Q: What is the target?

A: A DUF302 domain-containing protein from a Chloroflexota bacterium, possibly just one domain of it.

Q: The target sequence is MFQVMLEFDEEWAVNDSHRVEGNFDCEIAVSPIIAKRRAGVYLAMHVTMMTLAGTPTLVVGERPVWRCPVYFNYLPLGEVGTLGTIEVDAQTGEAIPLTPEQISAMQERANAIATRLAPRAVAAV

The starting minibinder, 67 residues long, is MDKEKAKKLLEELVQKAKKKHKEDAEDFEKLFKYFLNISPKADPEEFELLFLFVIKMFLEFLEDEED

Folding the sequences together gives this model.
């Protein structure tokens, strides 16, 4: 199962009631399974092998992308905590490169989670 | 674990994945070589974790349908 999201510029307050209607037509040449695979390879090489790309959401705007949540993957617990997001171009299948700042932020979050889950040199008495 | 047997098993899986998903073959080879580059620095427990992660990735790639 996958979800579809429409992105548009939002200028209205949340408490206003508005009707949204529109048509769009775009070619989706890359399946969510392929997008997830491409994201996973990218994350393992550029962030950490302890990552997992989650279920992609098709994001339709100027160009369609598969947006995947990025989880820290700690084998005893599985998916633990969100590190950010990664996008794969839904027409070409190429992972959209993370900036160095995005990579560093994901690595810092991963280290913080890892420290909480496997914290301790326990001093035995 | 026998690191040389583990690396050989992974190499076999990588070659199969490259044949199944030809458009990903270069990226799969880069990921394999990346694992070979970082694994010597890992202690035995870290090596086992890294190996389990990368093996799981390639087993899943082999279960994916061809595009």

Where is the site?

A: It centers on a helical stretch of the target bearing Ile33, Ile34, Arg37, Arg38, Val41 and Met45, and extends to the loop residues Met49, Met50 and Leu75. Every structure and binding change here is computed, not measured.

Q: Every swap is in the binder. Does Asp67Lys make it less sticky?

A: Yes, it is predicted to be less sticky. Asp67, at the binder's tail, rests against the target's Ile34; with lysine, the complex has no reliable placement. A positive charge may be unwelcome near the target's arginines. The start remains the working design.

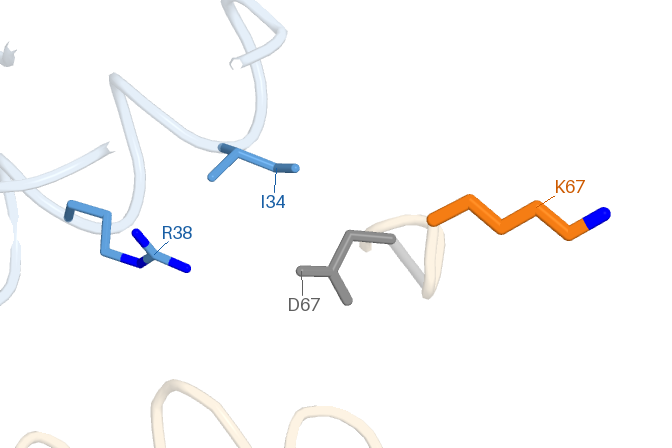
Asp67Lys overlaid on the earlier pose near Ile34 and Arg38, with the old side chain gray, the new orange and target residues blue. Here and below, any dashes link polar atoms that lie close in one sampled model; the text goes by what most predictions agree on, which may be fewer bonds.

Q: Suppose Lys56Asn/Asp67Val were present. Would the binder be poorer?

A: No, a better one is predicted, and it becomes the working design. Asn56 in helix 3 reaches the target's Leu75, which lysine does not steadily do, while the binder's Leu52 loosens there. Valine keeps the Ile34 contact with a more hydrophobic side chain, and the binder's Glu23 engages the target's Ile34, Arg37 and Arg38. Neither swap can take sole credit.

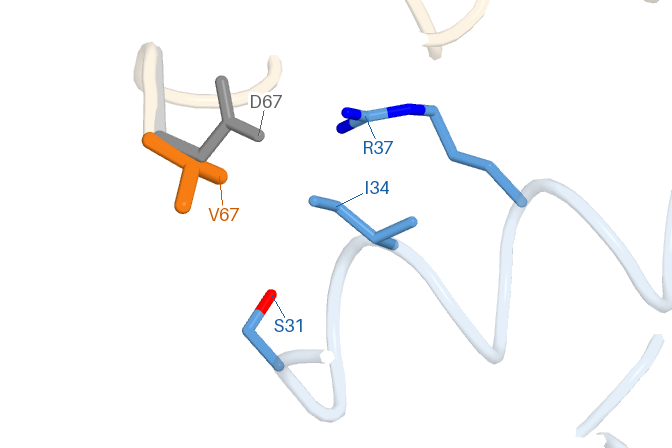
Asp67Val near the target's Ser31, Ile34 and Arg37, with the old binder overlaid on the new pose.

Q: Is Glu23Ile/Asp24Glu/Phe53Tyr stronger or weaker than the working design?

A: Much weaker, by prediction, with no dependable pose. In helix 2, Glu23 forms a salt bridge with the target's Arg37, and Asp24 with Arg37 and Arg38. Phe53 in helix 3 nestles among the target's Met49, Met50, Asn73 and Leu75. Removing one acid, lengthening another or adding a hydroxyl to a greasy patch could each hurt.

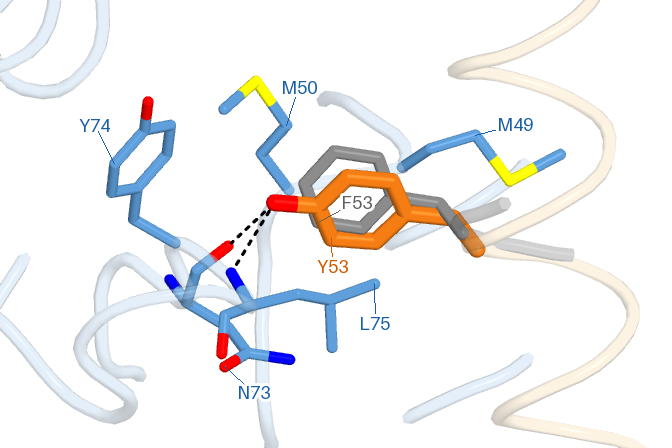
Phe53Tyr with the target's Met49, Met50, Asn73, Tyr74 and Leu75.

Q: Does binding rise after Leu49Ala?

A: No, predicted binding falls sharply. Neither side chain holds a steady target contact from this helix 3 position, so contacts don't explain it. Leucine may support the binder's own packing.

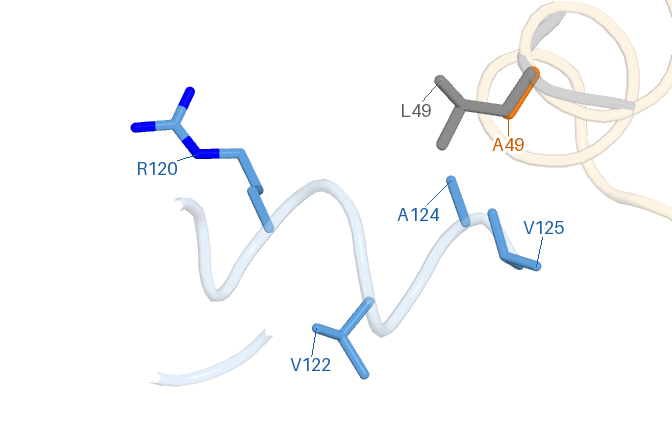
Leu49Ala with the target's Arg120, Val122, Ala124 and Val125.

Q: Is His21Phe positive, negative or null for affinity?

A: Most likely negative, and strongly so in the prediction. His21, in the loop before helix 2, lies against the target's Arg37, and the candidate cannot be placed with confidence. Phenylalanine keeps a ring but gives up polarity, which this charged neighborhood may need.

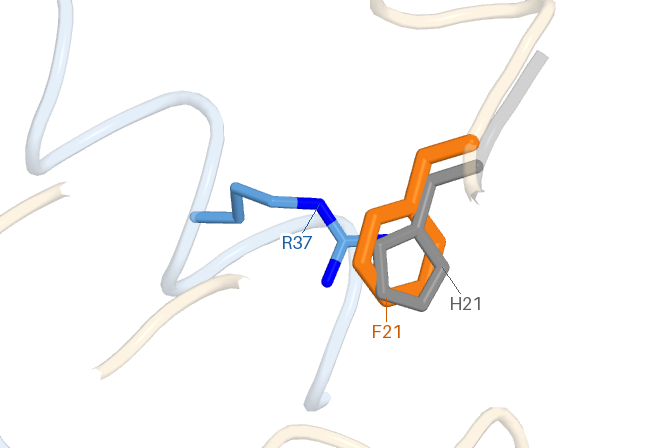
His21Phe beside the target's Arg37.

Q: With Glu23Tyr, does the binder get less sticky?

A: Yes, far less, as modelled, and its pose is uncertain. Glu23 touches the target's Ile34, pairs with Arg37 and makes a backbone hydrogen bond to Arg38. A bulky, neutral tyrosine cannot replace the charge pairing, a likely cause.

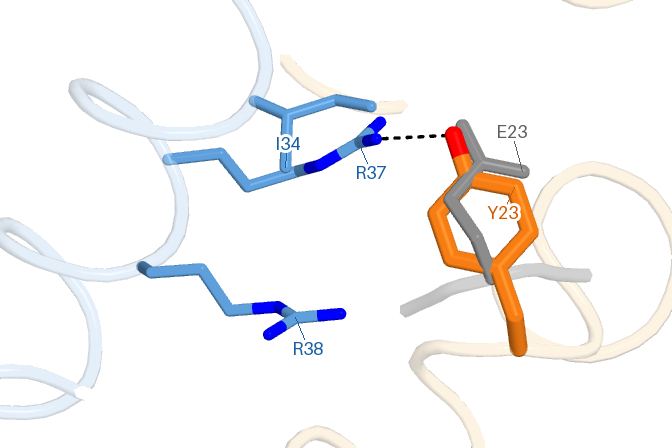
Glu23Tyr with the target's Ile34, Arg37 and Arg38.

Q: Would Glu60Gln/Phe61Gln make a poorer binder?

A: Yes, a much poorer one is expected, without a trustworthy pose. In helix 3, Glu60 only grazes the target's Leu52, whereas Phe61 covers the target's Arg37 and Val41. Losing that aromatic surface seems the likelier problem, though a negative charge goes too.

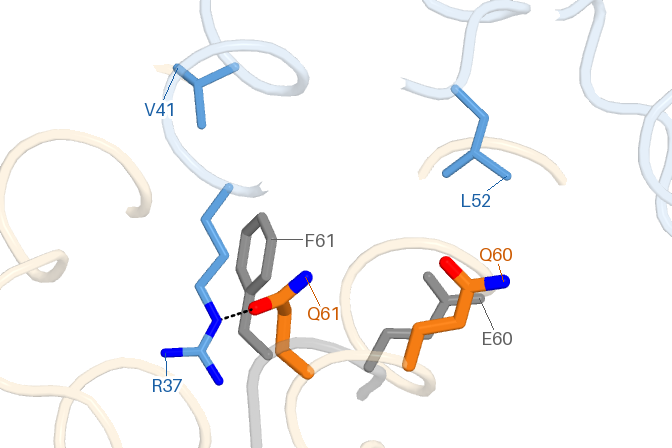
Glu60Gln/Phe61Gln with the target's Arg37, Val41 and Leu52.

Q: Which describes Glu23Tyr/Asp24Leu/Val67Asn, stronger or weaker?

A: Far weaker in the prediction, with no clear placement. Both helix 2 acids that pair with the target's arginines are gone, and the valine against its Ile34 turns polar. Glu23Tyr fares badly alone, so this says little about the other two swaps.

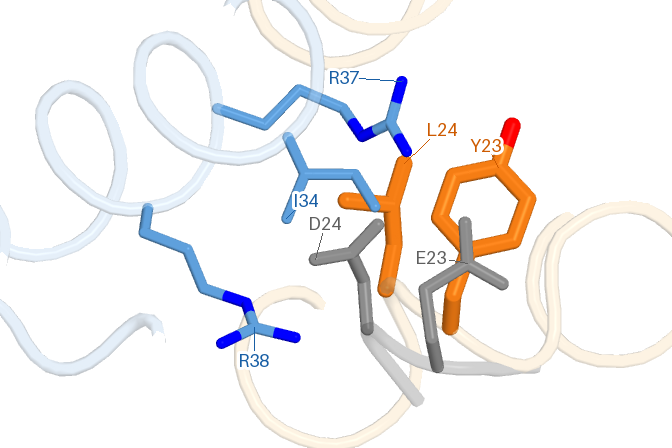
Glu23Tyr/Asp24Leu overlaid on the earlier pose near the target's Ile34, Arg37 and Arg38.

Q: Does Asp24Pro/Leu52Ile raise binding?

A: No, computed binding drops steeply and the pose is unresolved. Proline removes the charge that pairs with the target's Arg37 and Arg38, and may distort helix 2. The binder's Leu52 only brushes the target's Leu75, making position 24 the main suspect.

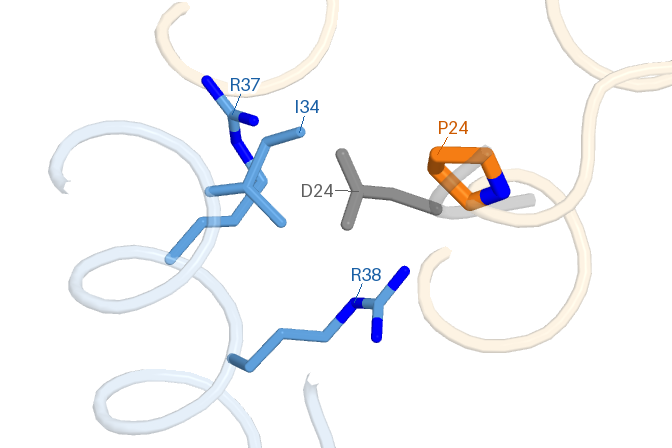
Asp24Pro with the target's Ile34, Arg37 and Arg38.

Q: How does Asp24Glu/Glu46Asp/Leu52Phe rate for affinity?

A: Strongly negative, most likely, with no settled pose predicted. Glutamate at 24 keeps the charge, but its extra length may misalign the bridges to the target's arginines. In the binder's helix 3, Glu46 has no steady target contact and Leu52 very little, yet aspartate could weaken the helix and phenylalanine could crowd it.

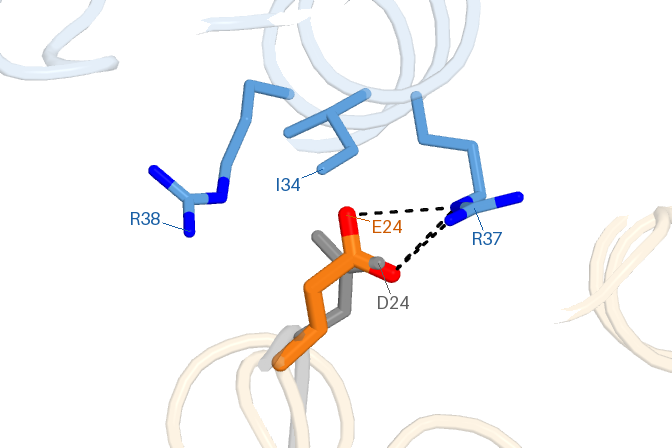
Asp24Glu with the target's Ile34, Arg37 and Arg38.

Q: Does Phe53Ile leave the binder less sticky?

A: Yes, much less, according to the prediction. Isoleucine keeps the target's Met49, Met50 and Leu75 but loses Asn73. Other contacts with the target's methionines appear, while the binder's Glu23 and Asp27 lose their polar links to Arg38. A side chain branched near the backbone may sit awkwardly here and shift the binder.

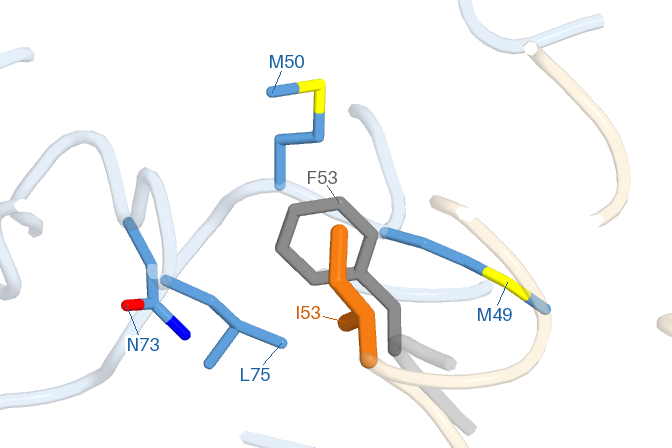
Phe53Ile with the target's Met49, Met50, Asn73 and Leu75.

Q: Suppose Phe28Asp were present. Would the binder be poorer?

A: Yes, far poorer as computed, and it cannot be reliably positioned. Phe28 in helix 2 leans on the target's Arg37. An acid might seem a natural partner, but this spot apparently needs a broad nonpolar surface, perhaps also for the binder's fold.

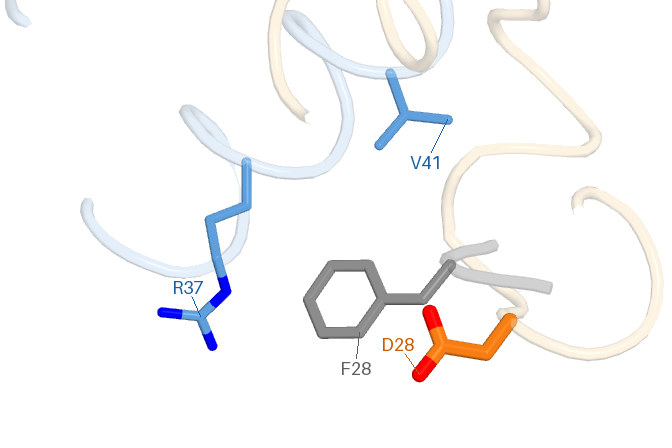
Phe28Asp overlaid on the earlier pose near the target's Arg37 and Val41.

Q: Is Asp64Glu the stronger binder or the weaker?

A: The weaker, by prediction. In the binder's tail, both acids form a salt bridge with the target's Arg37, and glutamate also lies against it. The contacts don't explain the loss, though a longer side chain may cost more to hold still.

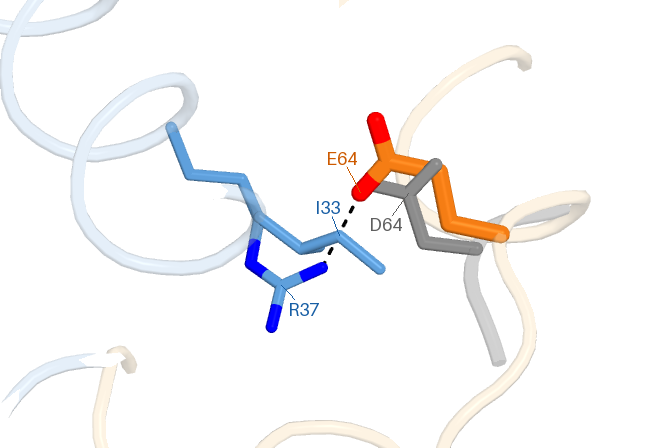
Asp64Glu with the target's Ile33 and Arg37.

Q: Does binding rise after Phe53Leu/Val54Leu/Val67Asn?

A: Yes, predicted binding rises, and this becomes the working design. Leu53 keeps the target's Met49, Met50 and Leu75, Leu54 presses on Met49 where valine only skims it, and Asn67 mostly lets go of Ile34. The binder's Glu23 trades its earlier contacts for a salt bridge to Arg38, and its Phe28 reaches Val41. Like isoleucine, Leu53 loses Asn73, so that contact looks dispensable. Leucines may suit the helix and the methionine patch, but no swap is isolated.

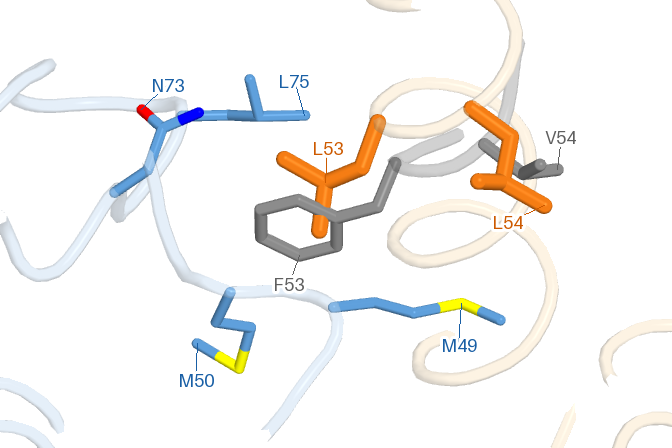
Phe53Leu/Val54Leu with the target's Met49, Met50, Asn73 and Leu75.

Q: Is Leu50Met positive, negative or null?

A: Most likely positive for predicted affinity, and it is carried into the working design. Both side chains meet the target's Met49 from helix 3. With no new partner to explain the gain, flexible methionine may simply fit more closely.

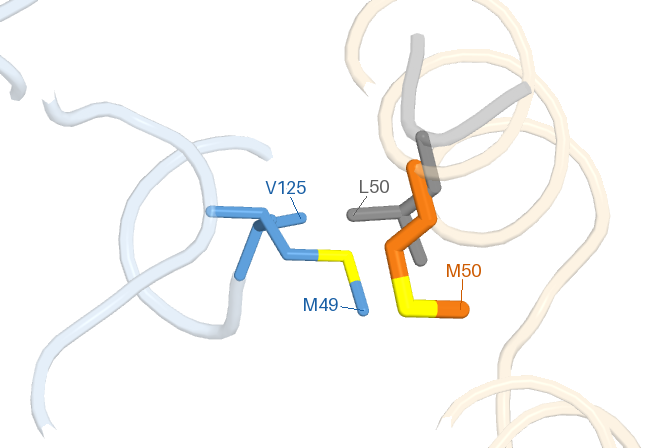
Leu50Met with the target's Met49 and Val125.

Q: Does Glu23Tyr/Leu49Gln make the binder less sticky?

A: Yes, it is modelled as far less sticky. Gln49 keeps the contact that leucine now has with the target's Met50, adds Tyr74 and hydrogen-bonds to the Leu75 backbone. But Tyr23 loses the Arg38 salt bridge, and the binder's His21, Asp24 and Phe28 each shed a contact with the target's helix. Those losses may outweigh the additions, even with the binder's Asp27 picking up Arg38.

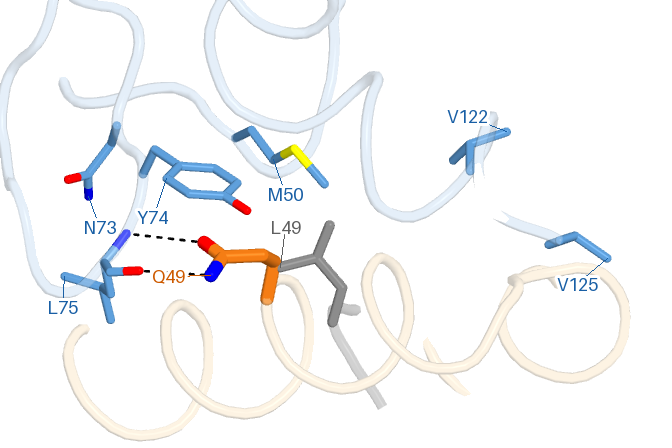
Leu49Gln with the target's Met50, Asn73, Tyr74 and Leu75.

Q: Would His21Phe make the current working design a poorer binder?

A: Yes, a far poorer one is predicted. Phenylalanine fails to keep histidine's contact with the target's Arg37. The binder's Asp24 also loses its close packing with both arginines, and its Phe35 leaves the target's Met49. Histidine may help seat the whole interface.

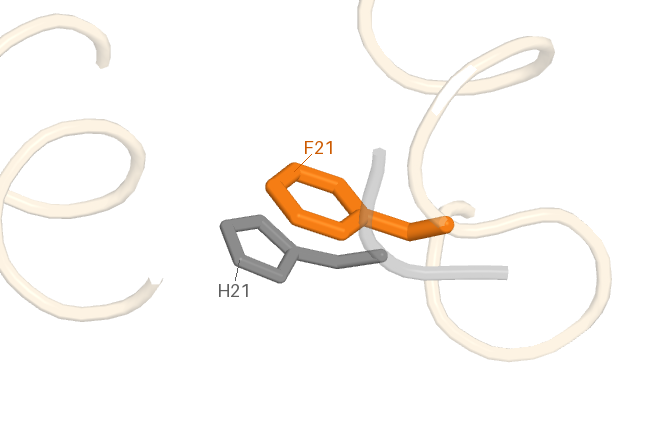
His21Phe, with the old binder overlaid on the new pose and no target residue close enough to be drawn.

Q: Which design is best overall?

A: The one carrying Leu50Met/Phe53Leu/Val54Leu/Lys56Asn/Asp67Asn relative to the start. It is predicted to bind far better, with a confidently modelled interface.

Its sequence is MDKEKAKKLLEELVQKAKKKHKEDAEDFEKLFKYFLNISPKADPEEFELMFLLLINMFLEFLEDEEN

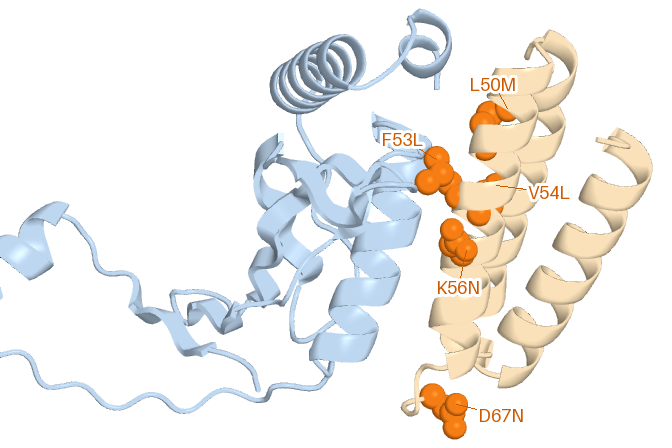
The final complex, with the target pale blue, the binder pale orange and side chains that differ from the start as orange spheres.

Q: What does this target want from a binder?

A: Around the target's Arg37 and Arg38, the predictions favor the binder's acidic Glu23, Asp24 and Asp64, with His21 alongside and the rings of Phe28 and Phe61 over Arg37 and Val41. Against the target's Met49, Met50 and Leu75, they favor hydrophobic side chains: leucine at binder positions 49, 53 and 54, and methionine at 50. The binder's Leu31, Tyr34 and Phe35, never varied, add nonpolar cover around the target's Met45 and Met49.

They disfavor, in the binder, phenylalanine at 21, tyrosine at 23, aspartate at 28, alanine at 49, isoleucine at 53, glutamate at 64 and lysine at 67. Replacing Asp24 or Phe61 also looks risky, though those swaps appear only in combinations.